# Designing a minibinder against a DUF3574 domain-containing protein

The target is a DUF3574 domain-containing protein from Bacteroidota, and the binder is a 63-residue minibinder.

Target sequence: MYRLLILYLVVLSCSPQRMMETHLYFGQSKPSGGVITESEWNQFKDNYISKVFKEGSTVVNVTGNWYDPDSHQLITEPTYQVIYFYKRSGDISKQIDSLRYWYKTQFQQQSVLRVDRKVKASF

Starting design, the first reference: MYYLVFSNDDDSFPARIRQMLADAFEASGEKQQEYEVRTDDDKYTALLKKDKNGDIYMHVTKN

In silico complex, binder last:
């Protein structure tokens, strides 16, 4: 009797959780020239990212490359890649998209790429 | 190095994002993965699969 309960509890404790992994790509180049400063980025993290990504996030500095069809040029810019794991619930996806809106509005950016996938994670 | 085979139902999916997704998928070690991609104006579902030769197949549907 209790051996079946023990096996059941062990299986439950070892099961990975279904999560969403989101990657946001925040370009650092300004339309006016130059780059978004470390101070400006830290303010955006404190005022917006931390309010949505309450369980914490990972920030990676990457190089963004994209083709501009209007200028026929490859655009290269430093980019903050923000990685967050969450359980799909309520308004979290809308809250993530609000980060994209605030960044675009505050820094006059054209777009913030968002890429999501389903993952199995153990914490 | 891998060869990327791309197909879609809609030609609007940017070529830059194709390569970025393929590189991320290759690095993940997965044999199959679905991604939801949000650009400024559009939302896509991309299904990626790896064959036995390590070549990557990507099919994109615009939502």

Every structure and every effect on binding described here is computed by a prediction model, not measured in a laboratory.

## Binder strand 2 and the loop before it

The first mutant carries two swaps in binder strand 2, Q33W and E36D. Judged against the reference, the pair is predicted to confer much weaker binding. In the reference, Q33 hydrogen-bonds to target R117 and lies against it, while E36 pairs backbone to backbone with target D116, an acid near an acid. The mutant has no reliably placed interface, so the contacts cannot say which swap hurts. The starting design remains the reference.

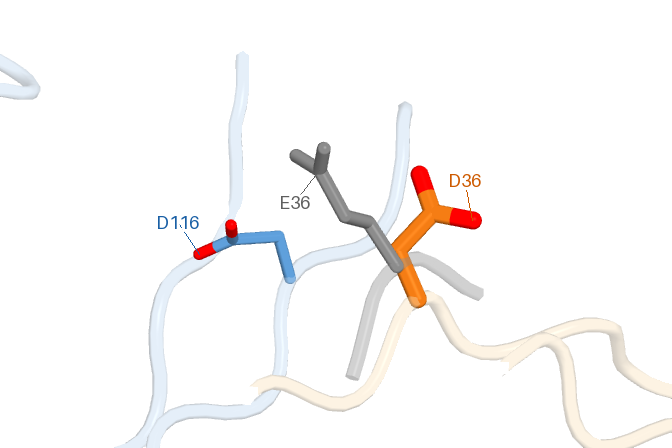
E36D on the binder, with the old side chain in gray, the new one in orange and target residue D116 in blue. These views use one predicted model apiece and draw its polar contacts as dashes; the text counts only contacts that most of the models share.

Next comes E30W, in the loop leading into strand 2. With this swap applied, binding to the target is presumably much reduced. E30 only grazes target R117 in the reference, and W30 has no dependable position. Tryptophan gives up a negative charge near a positive one, which may contribute. The reference is unchanged.

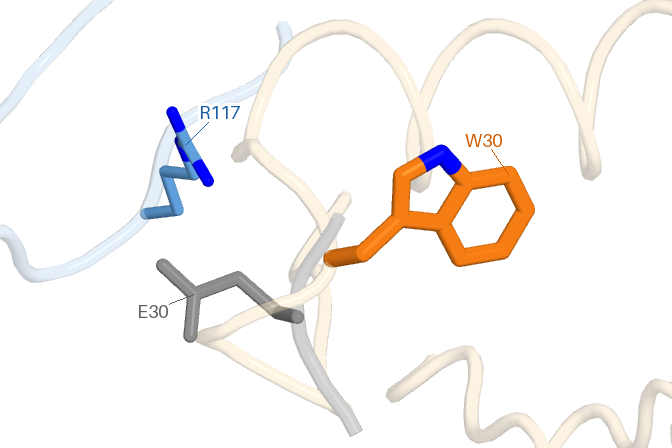
E30W laid onto the earlier design's pose, with target residue R117.

R38E reverses a charge in strand 2. The mutant's grip on the target is predicted to be far looser than before. R38 forms a salt bridge with target D97, and its backbone bonds to R100 and R114. None of this can be read with confidence in the mutant; an acid near D97 would probably be repelled. R38 stays in the reference.

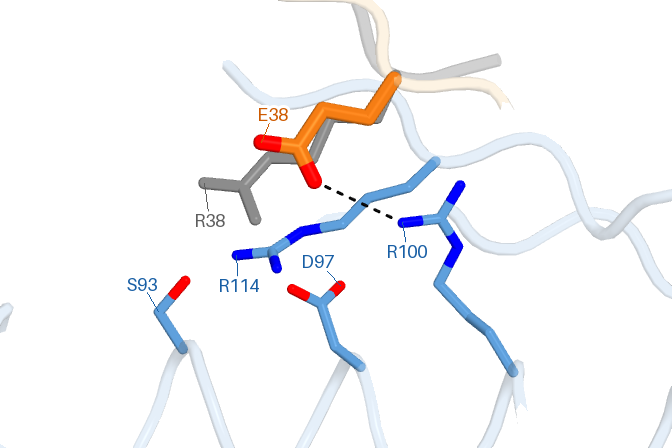
R38E on the binder, with target residues S93, D97, R100 and R114.

Q33D and R38S are then tried together. The modelled result is a regression from the reference, a plain one. Q33 loses its amide and R38 its charge, so the contacts to R117 and D97 described above are both at risk. The uncertain pose does not separate the two effects, and neither swap is carried forward.

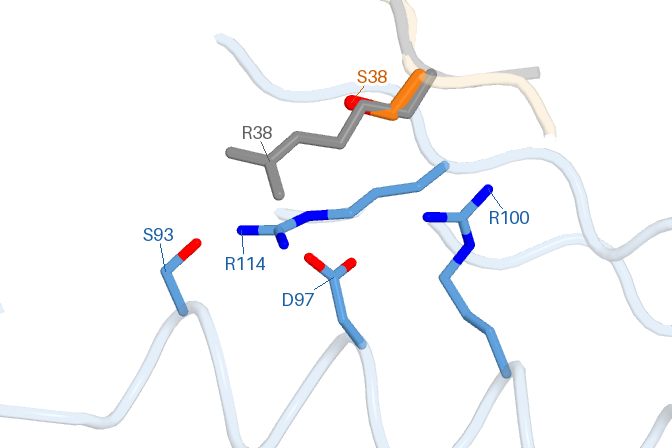
R38S on the binder, with target residues S93, D97, R100 and R114.

## Helix 1 and the strand beside it

R16M in binder helix 1 is paired with Y35Q in strand 2. Judged against the reference, the double swap is predicted to confer much poorer binding. R16 rests on target W66, and Y35 lies against V115 and R117. Neither new side chain is placed reliably, so this mutant alone cannot assign the loss. The reference stands.

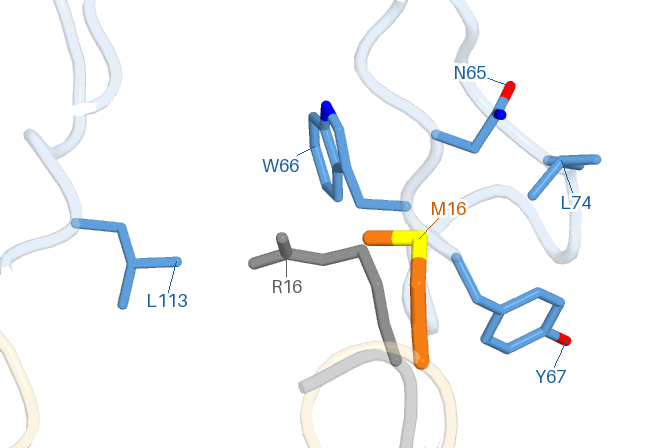
R16M laid onto the earlier design's pose, with target residues N65, W66, Y67, L74 and L113.

The next mutant carries Y35Q alone. With it applied, binding is presumably much reduced. This isolates position 35: the single swap is enough for a large predicted loss. Glutamine lacks the aromatic ring that tyrosine sets against V115 and R117, which is the likely reason. Y35 is kept.

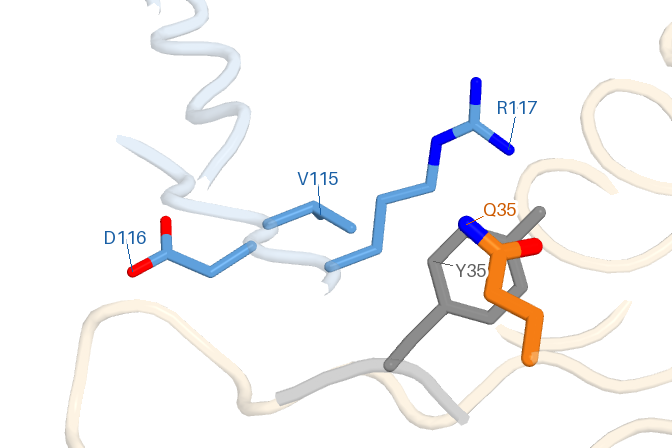
Y35Q laid onto the earlier design's pose, with target residues V115, D116 and R117.

L21T in helix 1 and E36V in strand 2 follow as a pair. The mutant's predicted hold on the target is far looser than before. L21 lightly touches target V115, where threonine offers less greasy surface. E36V removes the acid near D116, yet no trustworthy contacts show what valine does there. The blame stays shared, and the reference does not move.

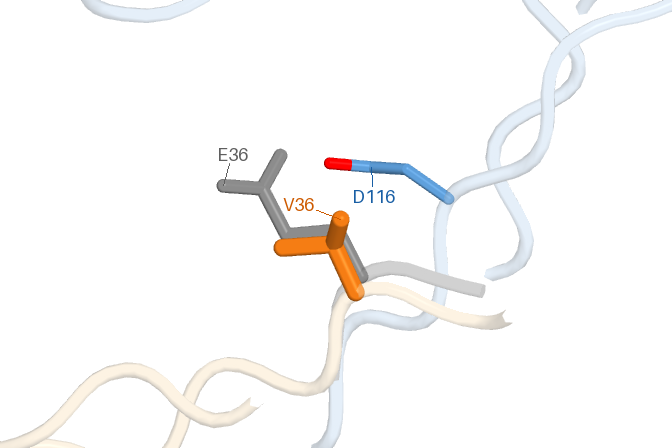
E36V on the binder, with target residue D116.

S28N, late in helix 1, is joined by V37Q in strand 2. Against the target, the model puts this mutant plainly behind the reference. S28 skims R117, and V37 makes light contact with L113, R114 and V115. Polar glutamine probably suits the greasy members of that group less well than valine, though the pose is too uncertain to confirm it. Both original residues stay.

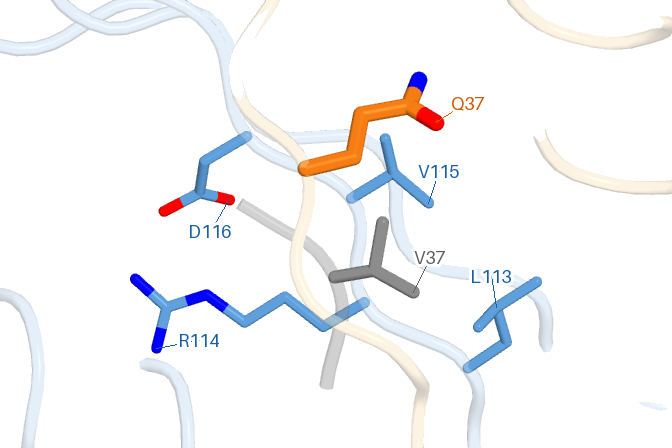
V37Q laid onto the earlier design's pose, with target residues L113, R114, V115 and D116.

R16E returns to helix 1 as a single swap, replacing a base with an acid. Judged against the reference, it is predicted to confer far stronger binding. R16 had only W66 to rest on. E16 sits against N65, W66 and Y67 of the target, and its side chain hydrogen-bonds to the backbone of Y67. That added polar contact plausibly helps. The R16E mutant becomes the reference.

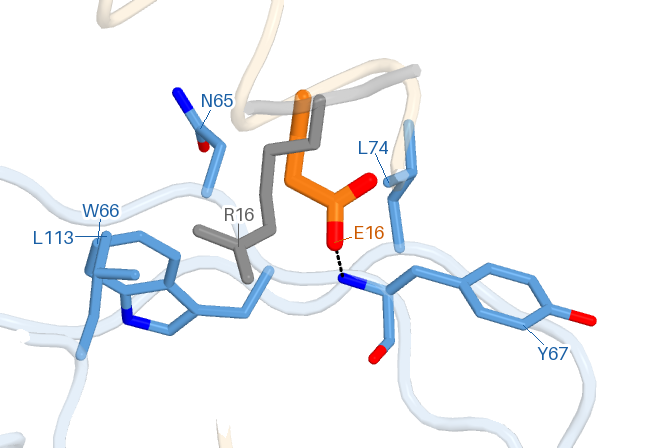
R16E on the binder, with target residues N65, W66, Y67, L74 and L113.

## Strand 2 and the loop after it

E36F in strand 2 is combined with D40A in the following loop. With both applied, binding is presumably enhanced, by a clear margin. F36 keeps the backbone pairing with D116 and adds contact with target M20, D116 and K118. D40 gives up a salt bridge with K104 and its contact with S111; A40 just skims Q110 and S111. The new greasy contact, and the removal of an acid beside D116, may outweigh that loss, but the swaps are not separated. Both enter the reference.

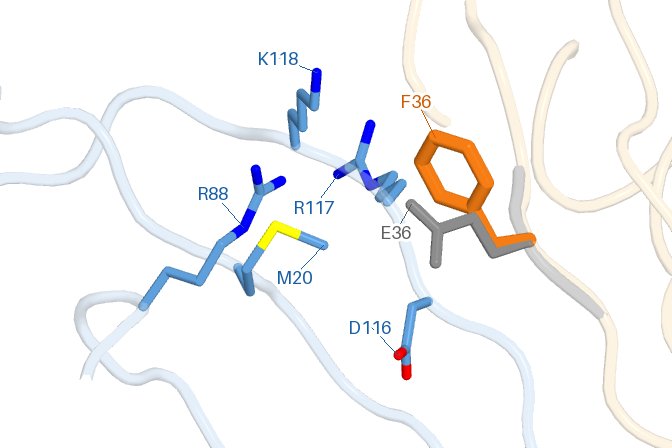
E36F on the binder, with target residues M20, R88, D116, R117 and K118.

Q33E and F36Q now alter two strand positions at once. This mutant's predicted grip is far looser than the reference's. Q33 had been hydrogen-bonding to R117 and to the backbone of K118, while F36 covered M20, D116 and K118. Glutamine at 36 lacks the ring and its greasy surface, a probable cost, but with no dependable pose the role of Q33E stays open. The reference is retained.

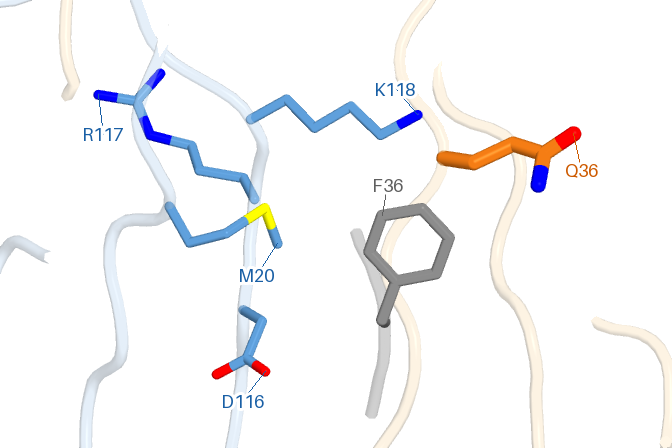
F36Q laid onto the earlier design's pose, with target residues M20, D116, R117 and K118.

E30D in the loop and Y35R in the strand come next. The computed outcome is a severe regression from the reference. E30 barely meets R117, whereas Y35 sits on V115 and R117. Y35R swaps an aromatic ring for a positive charge near R117, so repulsion is a reasonable suspicion. The placement is unreliable and E30D is not tested apart. Neither swap is kept.

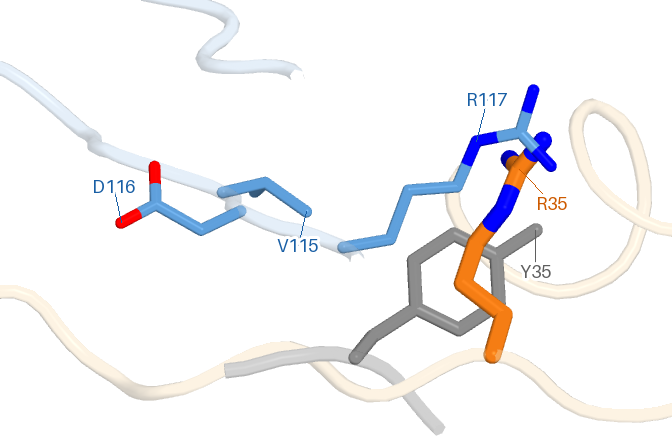
Y35R laid onto the earlier design's pose, with target residues V115, D116 and R117.

E30Q and Q33W make the next pair. Judged against the reference, they are predicted to confer much weaker binding. Here the contacts are readable: W33 still lies on R117 but has lost the hydrogen bonds to R117 and to the backbone of K118. Q30 has no steady contact, and binder M20 no longer meets target L113. Lost polar bonding at 33 is a likely factor, not a proven one. The reference stays.

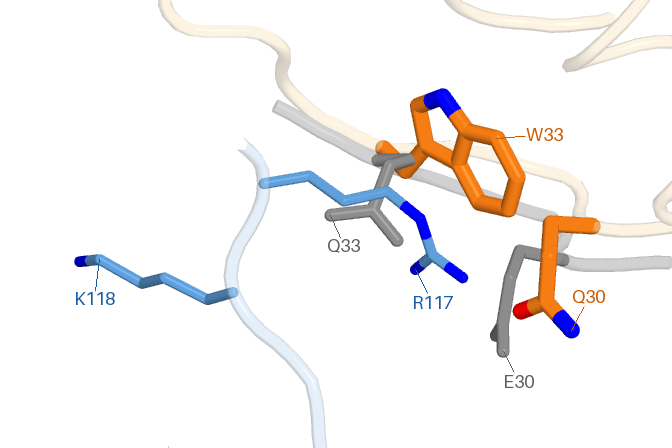
Q33W and E30Q on the binder, with target residues R117 and K118.

F36Y in the strand is tried with T39D in the loop. With the pair applied, binding is presumably maintained. Y36 repeats every listed contact of F36, as expected of another aromatic ring. D39 gives up a backbone bond to R100 but gains a hydrogen bond to S111 and contact with L113, while the backbone of A40 now bonds to R100 and S111. The exchange looks even, and the reference is not replaced.

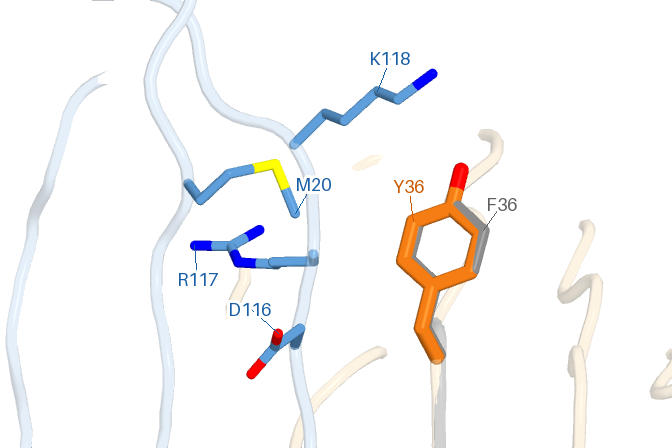
F36Y on the binder, with target residues M20, D116, R117 and K118.

R38S is now tested alone. The mutant's predicted grip is about as tight as before. S38 loses the side-chain contacts with S93, D97 and R114, including the D97 salt bridge, but keeps its backbone bonds to R100 and R114. Those bonds may be what matters most here. R38 stays in the reference.

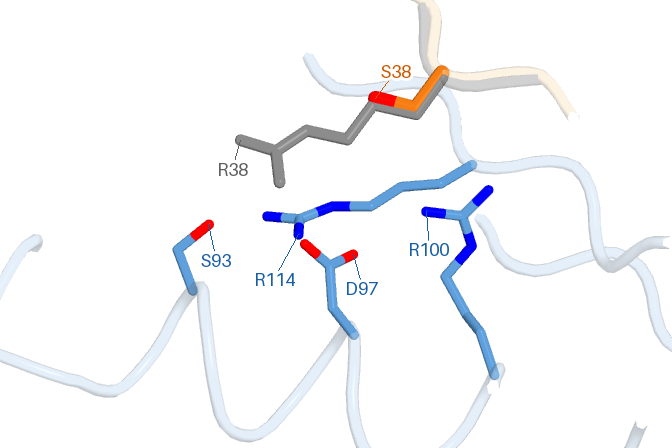
R38S on the binder, with target residues S93, D97, R100 and R114.

## The greasy face of helix 1

I17A and A24L shrink one helix 1 side chain and enlarge another. The model scores the pair as a clear improvement on the reference. A17 still touches target L113, and L24 gains contact with H23 and V115, where A24 had none. Elsewhere, E30 forms a salt bridge with R117, while E16 loses its bond to the Y67 backbone and comes near E77. Added greasy surface at 24 is the likeliest benefit, though I17A came with it. Both swaps are carried forward.

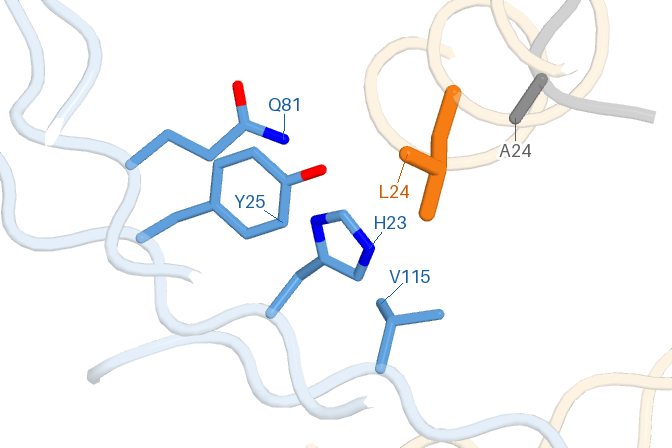
A24L on the binder, with target residues H23, Y25, Q81 and V115.

L4I in strand 1 and M20T in helix 1 are introduced together. Against the target, this mutant is predicted to bind worse than the reference. T20 still meets Y25 and L113, and residue 4 touches nothing steadily before or after. However, the E30 salt bridge with R117 disappears, as does V37's contact with V115. Threonine's smaller side chain may fill the site less well, but the pair is not separated. The reference holds.

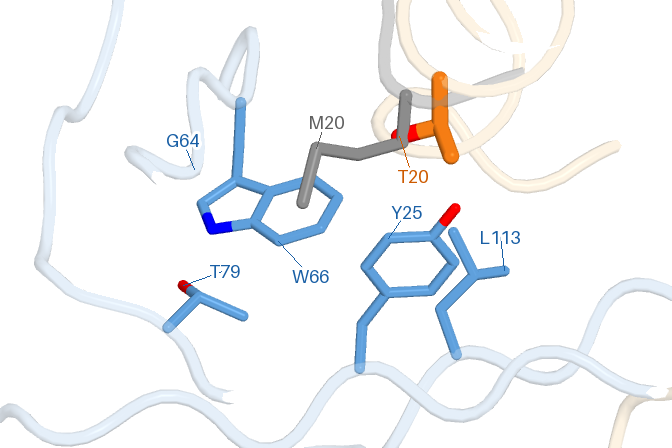
M20T on the binder, with target residues Y25, G64, W66, T79 and L113.

R38Y places an aromatic ring at a position already seen. Judged against the reference, it is predicted to confer no real change in binding. Y38 loses the contacts with S93 and D97, but it still lies on R114 and keeps the backbone bonds to R100 and R114. As with serine, the retained backbone bonding offers a plausible reason. The reference again stays as it is.

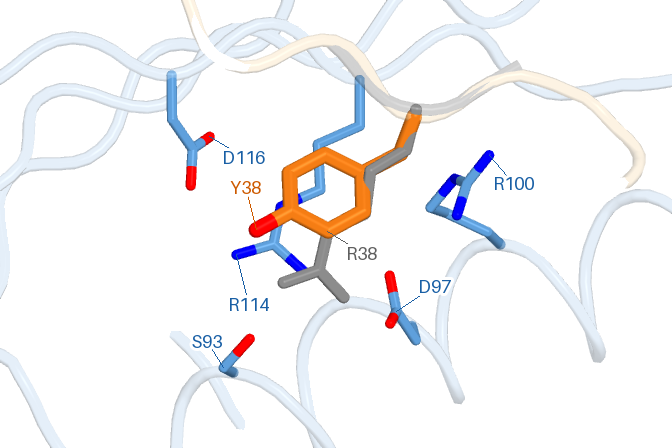
R38Y on the binder, with target residues S93, D97, R100, R114 and D116.

The best design is therefore the one carrying R16E, I17A, A24L, E36F and D40A, predicted to bind far better than the start.

Final design: MYYLVFSNDDDSFPAEARQMLADLFEASGEKQQEYFVRTADDKYTALLKKDKNGDIYMHVTKN

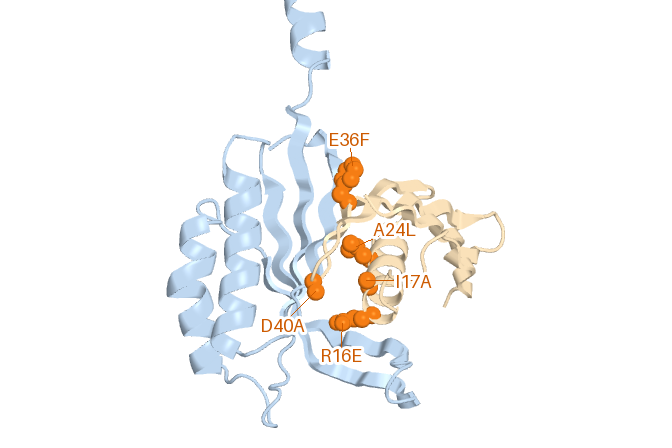
The whole final complex, with the target in pale blue, the binder in pale orange and the side chains that differ from the start as orange spheres.

## What this target wants from a binder

The predictions favor a greasy helix face beside a strand that pairs with the target's 113–118 stretch. On the helix, an acid at 16 near W66 is the best-isolated gain. Leucine at 24, against H23 and V115, looks useful, and methionine at 20 looks worth keeping, though both were tested only in pairs.

On the strand, keep tyrosine at 35: glutamine alone costs a great deal. An aromatic at 36 is favored, with phenylalanine and tyrosine both acceptable in the combinations tried. Glutamine at 33 is the safe choice beside R117; tryptophan, aspartate and glutamate all appeared in weaker mutants, but never alone. Position 38 tolerates serine or tyrosine in the improved design, while glutamate was strongly disfavored in the starting one. Avoid tryptophan at 30 too. Whether any of these designs really binds remains unknown.